Student: How does this minibinder sit on its target, a plasmid stabilization system protein from Bacteroidota?

Target: MNYTRIVKPEAELDILRSAQWYERKQQDLGLRFLDEVEEKLDLITSNPLHYQVRYNTIRFSLIKHFPYAIHFIVEDKNVVVLAVLGTREDPDKWQ

Starting binder: RLSEEAKEIVSEIERKLKSGEMTKEEAFEFFLNTKDREVTYILAVIFARFGIPLDESEYIRER

Co-folded model of the target and the binder:
């Protein structure tokens, strides 16, 4: 465990916003989303180079039971989380 | 994994919100001032249950 996790403020808001949205859909669903995000971040931080670079230096990892991906880069000994985004977002909603 | 300690802290805040011992304004001030990431995240979820809005501009400014 030699990497430091850094979650950018924007990625943090991605997490909070999505967790709130799930919790409004069903009680405890937001908490389950948070658990899975945290679990994936732990896995990423423990072995970030395992994940394939997709473009530029950005790597992706999917959340197990939610259609979301964690976007991150590795800089030196830092895992920098840039965004947590839905994988099935309607292109028209990217405005 | 989110810790049981963080869940317990937030459960007490939720109890206080339900009972009226803590106001929504007080809970939001606690949210802005806590440095514990897990408490912050779980509390934001609990806020969705109580209709407490997340002011993203203030969150960014205070963090």
């Amino acid at each position: 465990m030699n990497y430091t996790r850094i979650v950018k403020p924007e990625a943090e808001l991605d997490i909070l916003r999505s967790a709130q949205w799930y919790e409004r859909k069903q009680q405890d669903l937001g908490l389950r989303f948070l658990d899975e995000v945290e679990e994936k971040l732990d896995l990423i931080t423990s072995n970030p180079l395992h994940y394939q670079v997709r473009y530029n230096t950005i790597r992706f990892s999917l959340i197990k039971h939610f259609p979301y991906a964690i976007h991150f880069i590795v800089e030196d000994k830092n895992v920098v989380v840039l965004a947590v985004l839905g994988t099935r977002e309607d292109p028209d909603k990217w405005q | 994994r989110l810790s049981e300690e963080a869940k317990e802290i937030v459960s007490e805040i939720e109890r206080k919100l339900k009972s009226g011992e803590m106001t929504k304004e007080e809970a939001f001030e606690f949210f802005l001032n806590t440095k514990d990431r897990e408490v912050t995240y779980i509390l934001a979820v609990i806020f969705a249950r109580f209709g407490i809005p997340l002011d993203e501009s203030e969150y960014i400014r205070e963090r």

Tutor: Its third helix lies against a largely nonpolar target patch including Leu16, Ala19, Leu31 and Leu34. Its fourth helix covers target Leu13, and its N-terminus reaches target Asp35 and Glu38. All structures and binding changes here are computed, not measured.

Student: Take p.Leu2Gln, p.Val45Ala and p.Ile52Ala in the binder. Leu2 touches target Leu34, Asp35 and Glu38; Val45 touches target Ala19, Glu23, Gly30, Leu31 and Leu34; Ile52 grazes target Gln20.

Tutor: This mutant is expected to be a much weaker binder, with no reliable placement. Two nonpolar anchors are probably undermined at once.

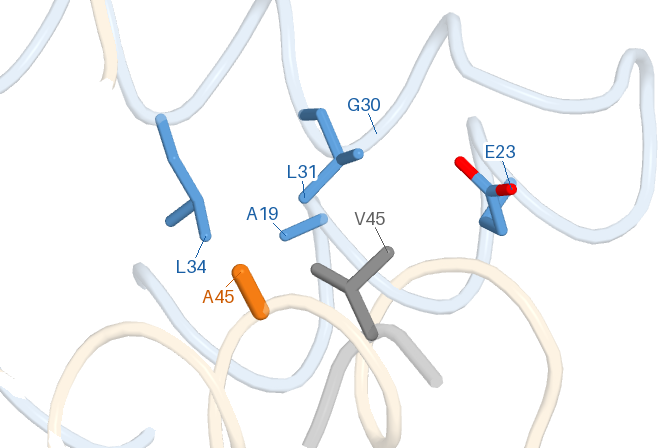
The p.Val45Ala mutation, overlaid on the baseline pose near target Ala19, Leu31 and Leu34, with old side chain gray, new orange and target residues blue. In every panel, a dashed line is a polar contact in that particular model; the text goes by what most predictions agree on, which may be fewer bonds.

Student: What about p.Glu38Ile with p.Leu54Glu? Binder Glu38 sits near the target's own Glu38, and Leu54 touches target Leu16.

Tutor: They are predicted to diminish binding sharply. Neither new residue keeps a steady contact, and binder Tyr41 loses its hydrogen bond to target Glu12. Putting a charge where leucine met leucine may outweigh any relief from repulsion.

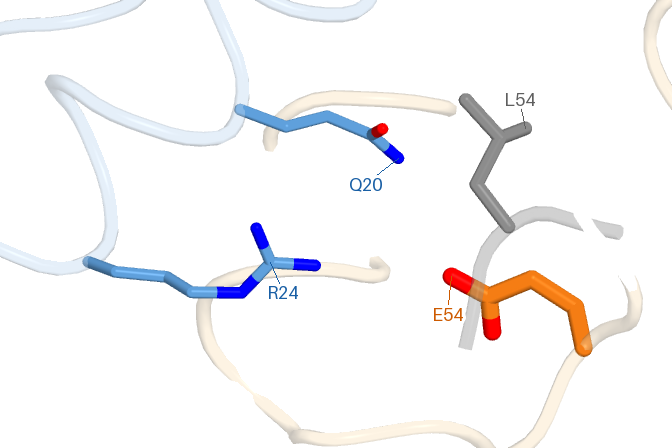
The p.Leu54Glu mutation near target Gln20 and Arg24, with the old binder overlaid on the new pose.

Student: And p.Tyr41Phe, p.Ala44Asn and p.Arg49Asn? Tyr41 bonds to target Glu12 and covers target Ile15, Leu16 and Leu34. Ala44 meets target Leu16 and Gln20, while Arg49 forms salt bridges with target Glu23 and Asp28.

Tutor: Expect a far weaker binder, whose position is uncertain. Losing the salt bridges or crowding position 44 could each contribute.

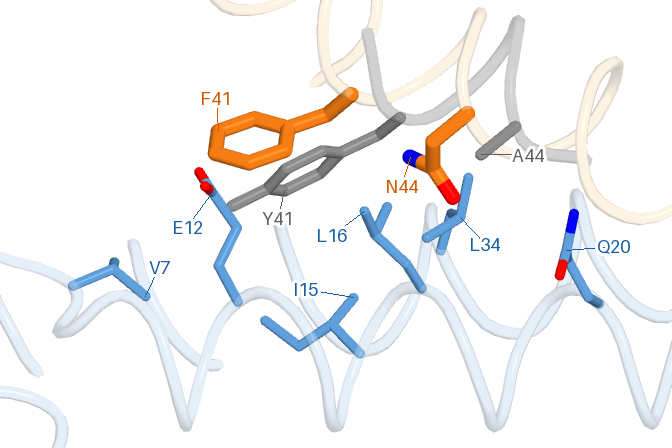
The p.Tyr41Phe and p.Ala44Asn mutations, overlaid on the baseline pose near target Glu12, Leu16 and Gln20.

Student: Suppose p.Val45Asn and p.Arg49Ser replace the valine by target Leu31 and the arginine bridging those acids.

Tutor: Predicted binding diminishes greatly, and no convincing pose emerges. Asparagine likely suits the nonpolar patch poorly, and serine is short and uncharged.

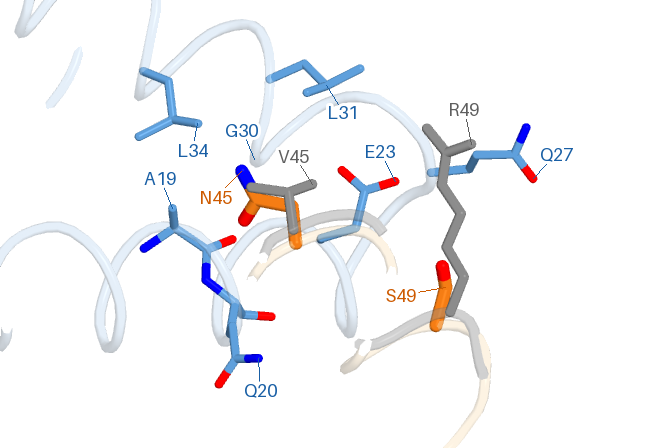
The p.Val45Asn and p.Arg49Ser mutations, overlaid on the baseline pose near target Glu23, Gln27 and Leu31.

Student: How about p.Phe31Leu, p.Glu38Tyr and p.Arg49Glu? Phe31 brushes target Leu16; the other two face target acids.

Tutor: A much weaker binder is expected, again without a trustworthy pose. Reversing the charge beside target Glu23 and Asp28 is a plausible cause, though it is not isolated.

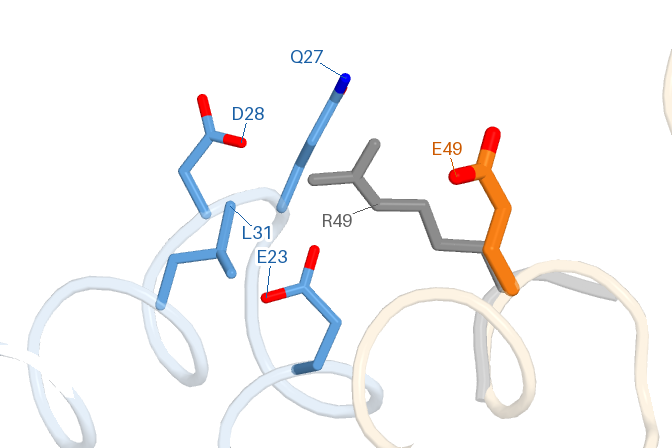
The p.Arg49Glu mutation near target Glu23, Gln27 and Asp28.

Student: Consider p.Tyr41Phe with p.Ala44Asp. Both original residues touch target Leu16, and the tyrosine bonds to target Glu12.

Tutor: The pair is predicted to diminish binding severely, leaving the docking unresolved. Aspartate may be forcing a charge against that leucine.

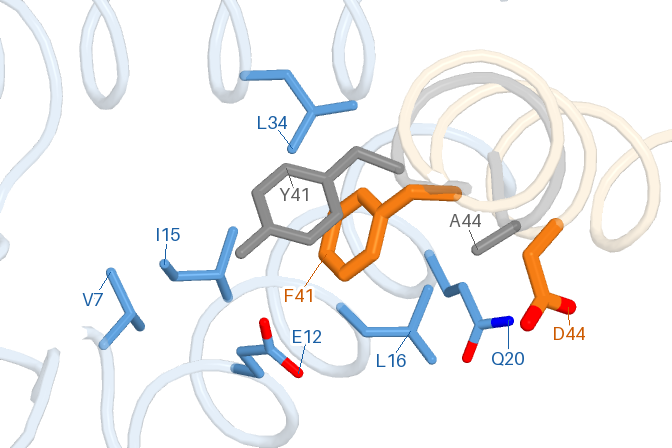
The p.Tyr41Phe and p.Ala44Asp mutations near target Glu12, Leu16 and Gln20.

Student: What of p.Glu38Gln and p.Tyr41Ala? They replace the acid facing target Glu38 and the ring spanning target Glu12 to Leu34.

Tutor: They are predicted to boost binding, and become the baseline. Binder Gln38 hydrogen-bonds to target Glu38, plausibly turning repulsion into attraction. Ala41 touches only target Leu34, but binder Arg37 now rests on target Val7 and Glu12. The ring is dispensable here despite its broad contacts, though neither mutation can take sole credit.

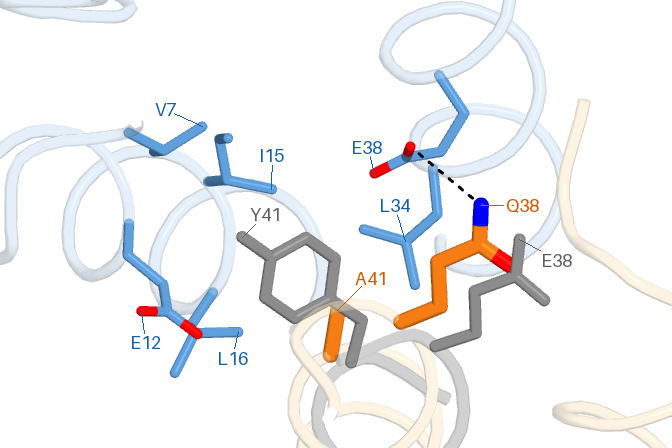
The p.Tyr41Ala and p.Glu38Gln mutations near target Glu12, Leu34 and Glu38.

Student: From there, take p.Leu2Tyr and p.Phe47Ile. Leu2 now also bonds to target Asp35 through its backbone; Phe47 skims target Gln20.

Tutor: That mutant is expected to be a far weaker binder. Ile47 stays peripheral, while Tyr2 loses target Asp35, and binder Gln38 loses its hydrogen bond. The bulky ring may displace the N-terminus.

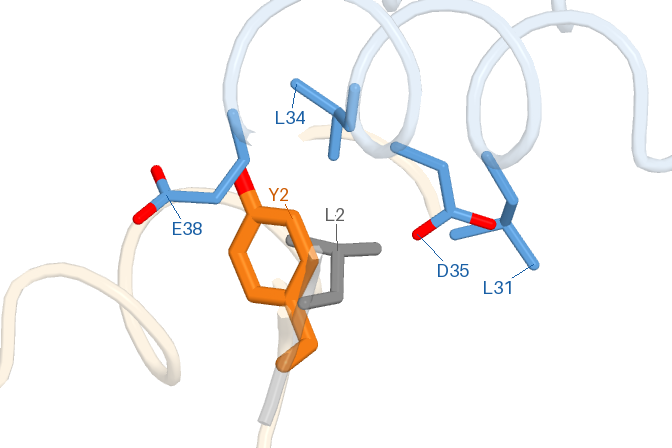
The p.Leu2Tyr mutation near target Leu34, Asp35 and Glu38.

Student: And p.Arg49Glu with p.Glu56Met? Arg49 pairs with target Glu23 and Asp28; Glu56 pairs with target Arg17 and touches target Leu13.

Tutor: These are predicted to diminish binding. Glu49 confronts like charges, and Met56 shifts to target Leu16 without a salt bridge. Lost charge complementarity is the likely explanation.

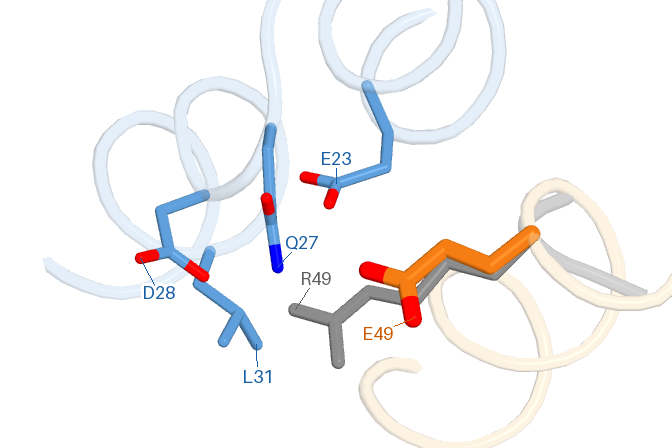
The p.Arg49Glu mutation beside target Glu23 and Asp28.

Student: What happens with p.Phe28Tyr and p.Ala48Val? Phe28 has no steady target contact, and Ala48 touches target Gln20 and Glu23.

Tutor: A stronger binder is expected, so both join the baseline. Val48 additionally reaches target Arg24, probably filling space along these long polar side chains. Tyr28 stays off the interface, but could contribute indirectly.

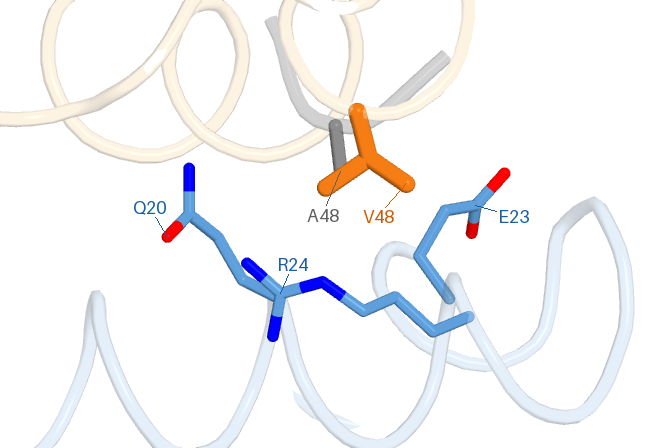
The p.Ala48Val mutation near target Gln20, Glu23 and Arg24.

Student: Next come p.Phe47Trp, at the fringe by target Gln20, and p.Glu56Asp, at the contact with target Leu13 and Arg17.

Tutor: Together they are predicted to diminish binding. Asp56 keeps both partners and Trp47 remains marginal, so their contacts don't explain it. Elsewhere, binder Ala44 loses its packing against target Gln20.

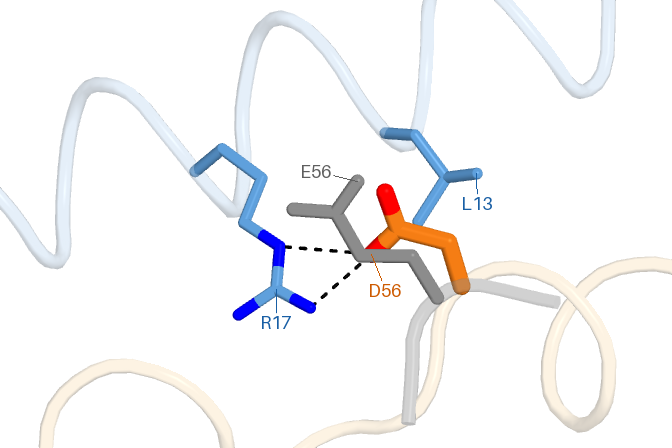
The p.Glu56Asp mutation near target Leu13 and Arg17.

Student: What about p.Leu2Ala and p.Arg63Pro? Leu2 lies along target Leu34, Asp35 and Glu38, and Arg63 touches target Pro9.

Tutor: The expected result is a much weaker binder. Neither replacement holds a steady contact, and binder Arg1 loses its backbone hydrogen bonds. Leucine may pin the N-terminus in place, though both ends change here.

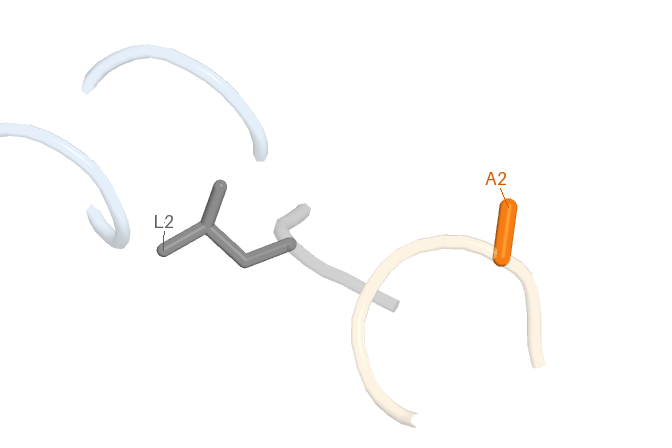
The p.Leu2Ala mutation, with the old binder overlaid on the new pose and no target residue near enough to draw.

Student: Take p.Ala41Phe with p.Tyr59Arg. Ala41 touches target Leu34; Tyr59 bonds to target Glu12 and covers target Leu13 and Leu16.

Tutor: This is expected to be a weaker binder. Phe41 spreads across target Glu12, Ile15, Leu16 and Leu34, but Arg59 finds no lasting partner. Uncovering the leucines near position 59 may cost more than the new ring supplies.

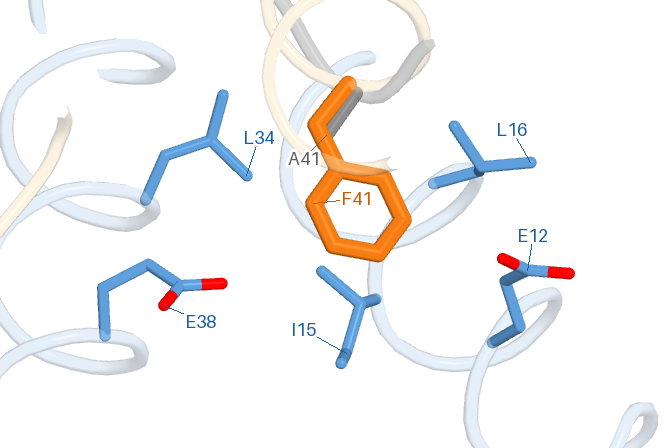
The p.Ala41Phe mutation near target Glu12, Ile15, Leu16 and Leu34.

Student: How about p.Leu54Ile, p.Tyr59Phe and p.Ile60Leu? Leu54 touches target Leu16 and Gln20, Tyr59 has that bond to target Glu12, and Ile60 meets target Pro9 and Leu13.

Tutor: The trio is predicted to boost binding and is carried into the baseline. Phe59 keeps the packing without the hydroxyl, Leu60 adds target Glu10, and binder Arg63 gains a salt bridge to target Glu12. Ile54 only grazes the target, so the benefit probably arises around the C-terminus.

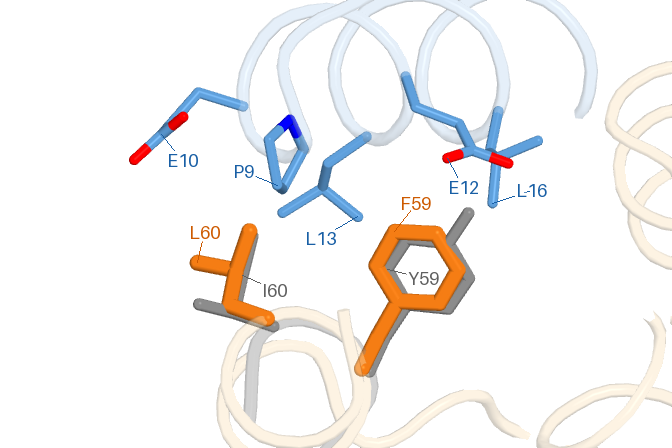
The p.Tyr59Phe and p.Ile60Leu mutations near target Pro9, Glu10, Glu12, Leu13 and Leu16.

Student: And p.Val45Thr, p.Phe59Trp and p.Arg63Gln? Val45 sits by target Leu31 and Leu34, Phe59 covers target Leu13 and Leu16, and Arg63 pairs with target Glu12.

Tutor: Predicted binding is essentially unchanged, and the baseline stays. Thr45 keeps valine's contacts except target Leu34, Trp59 packs like phenylalanine, and Gln63 gives up the salt bridge. Threonine's branched, valine-like shape may be why it is tolerated.

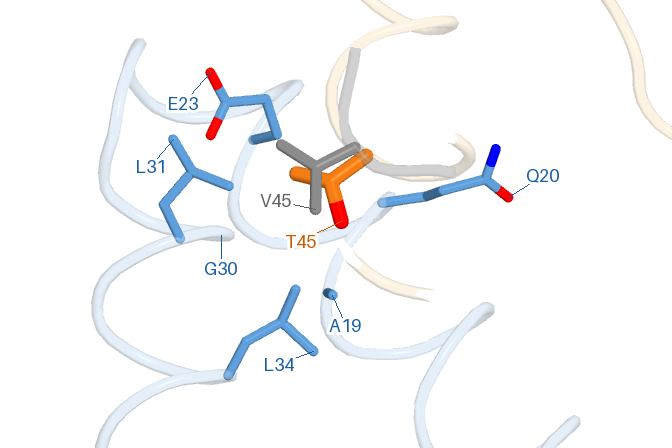
The p.Val45Thr mutation near target Ala19, Gly30, Leu31 and Leu34.

Student: Consider p.Arg1Ala and p.Arg37Ile. Arg1 bonds to target Asp35, Glu38 and Asp42. Arg37 pairs with target Glu38, touches target Val7 and Glu12, and sits near target Arg5.

Tutor: Binding is predicted to hold about level, so the baseline stands. Ala1 makes only glancing contact, while Ile37 keeps the packing. Relieving repulsion from target Arg5 may offset the lost bonds.

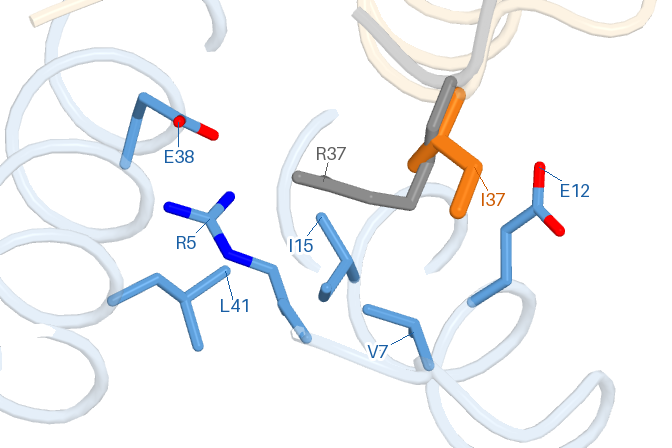
The p.Arg37Ile mutation near target Arg5, Val7, Glu12 and Glu38.

Student: What of p.Phe31Met, p.Ala44Leu and p.Val45Ala? Phe31 and Ala44 both touch target Leu16, and Val45 spans target Ala19 to Leu34.

Tutor: They are predicted to diminish binding greatly. Met31 leaves the interface, Leu44 stops packing against target Gln20, and Ala45 keeps only target Ala19. Alanine is probably too small for that patch, and leucine may crowd position 44.

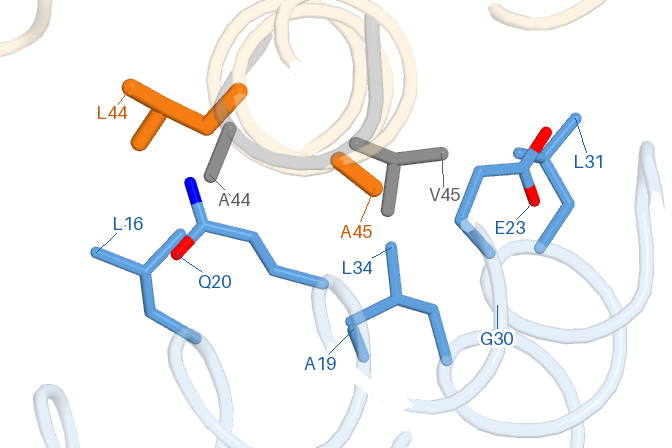
The p.Val45Ala and p.Ala44Leu mutations near target Leu16, Ala19, Gln20 and Leu31.

Student: And p.Ala44Val with p.Val45Phe? Besides packing, Ala44 makes a backbone hydrogen bond to target Gln20; Val45 covers target Gly30 and its surroundings.

Tutor: A far weaker binder is expected. Phe45 touches the same residues, but Val44 loses the backbone bond, and binder Thr40 and Val48 lose contact with target Leu16 and Glu23, respectively. Extra bulk may prop the helix away.

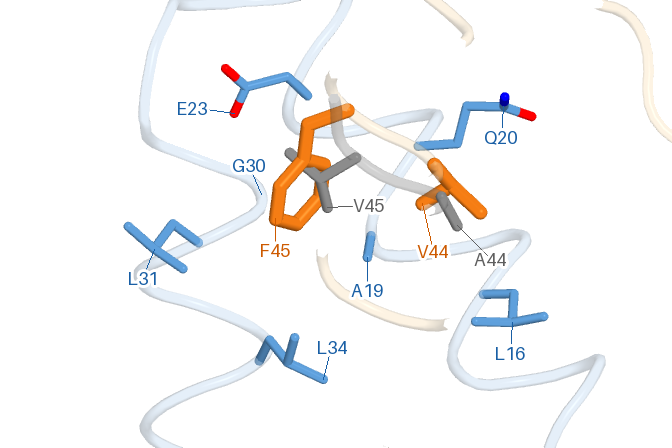
The p.Val45Phe and p.Ala44Val mutations near target Leu16, Gln20, Gly30 and Leu31.

Student: Which design comes out best?

Tutor: The one combining p.Phe28Tyr, p.Glu38Gln, p.Tyr41Ala, p.Ala48Val, p.Leu54Ile, p.Tyr59Phe and p.Ile60Leu. It is expected to be a much stronger binder than the start, with a confidently modelled interface.

Its sequence: RLSEEAKEIVSEIERKLKSGEMTKEEAYEFFLNTKDRQVTAILAVIFVRFGIPIDESEFLRER

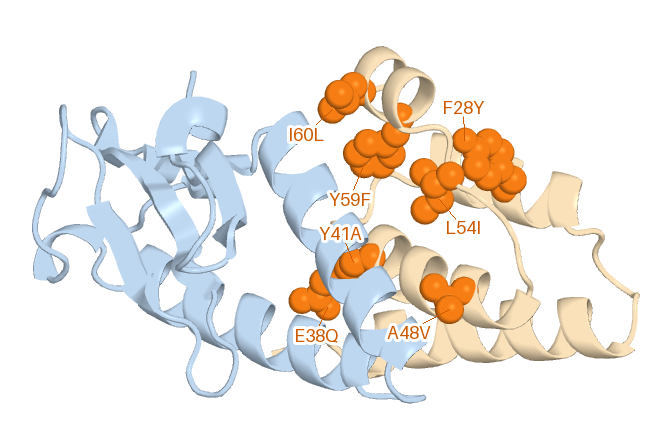
The final complex, with target pale blue, binder pale orange and side chains differing from the start as orange spheres.

Student: So what does this target want?

Tutor: Mutations come in groups, so single-position preferences are inferences. The predictions favor a close-fitting third helix in the binder: alanine at 41 and 44, valine or similarly shaped threonine at 45, and valine at 48. They favor binder Leu2 against target Leu34, an aromatic ring at 59 over target Leu13 and Leu16, and leucine at 60.

Around that core, they favor binder Arg49 facing target Glu23 and Asp28, binder Glu56 facing target Arg17, and neutral binder Gln38 facing target Glu38. The binder's arginines at 1, 37 and 63 appear more replaceable. They disfavor enlarging 44, changing the size of 2 or 45 much, putting asparagine at 45, and placing acids at 49 or 54.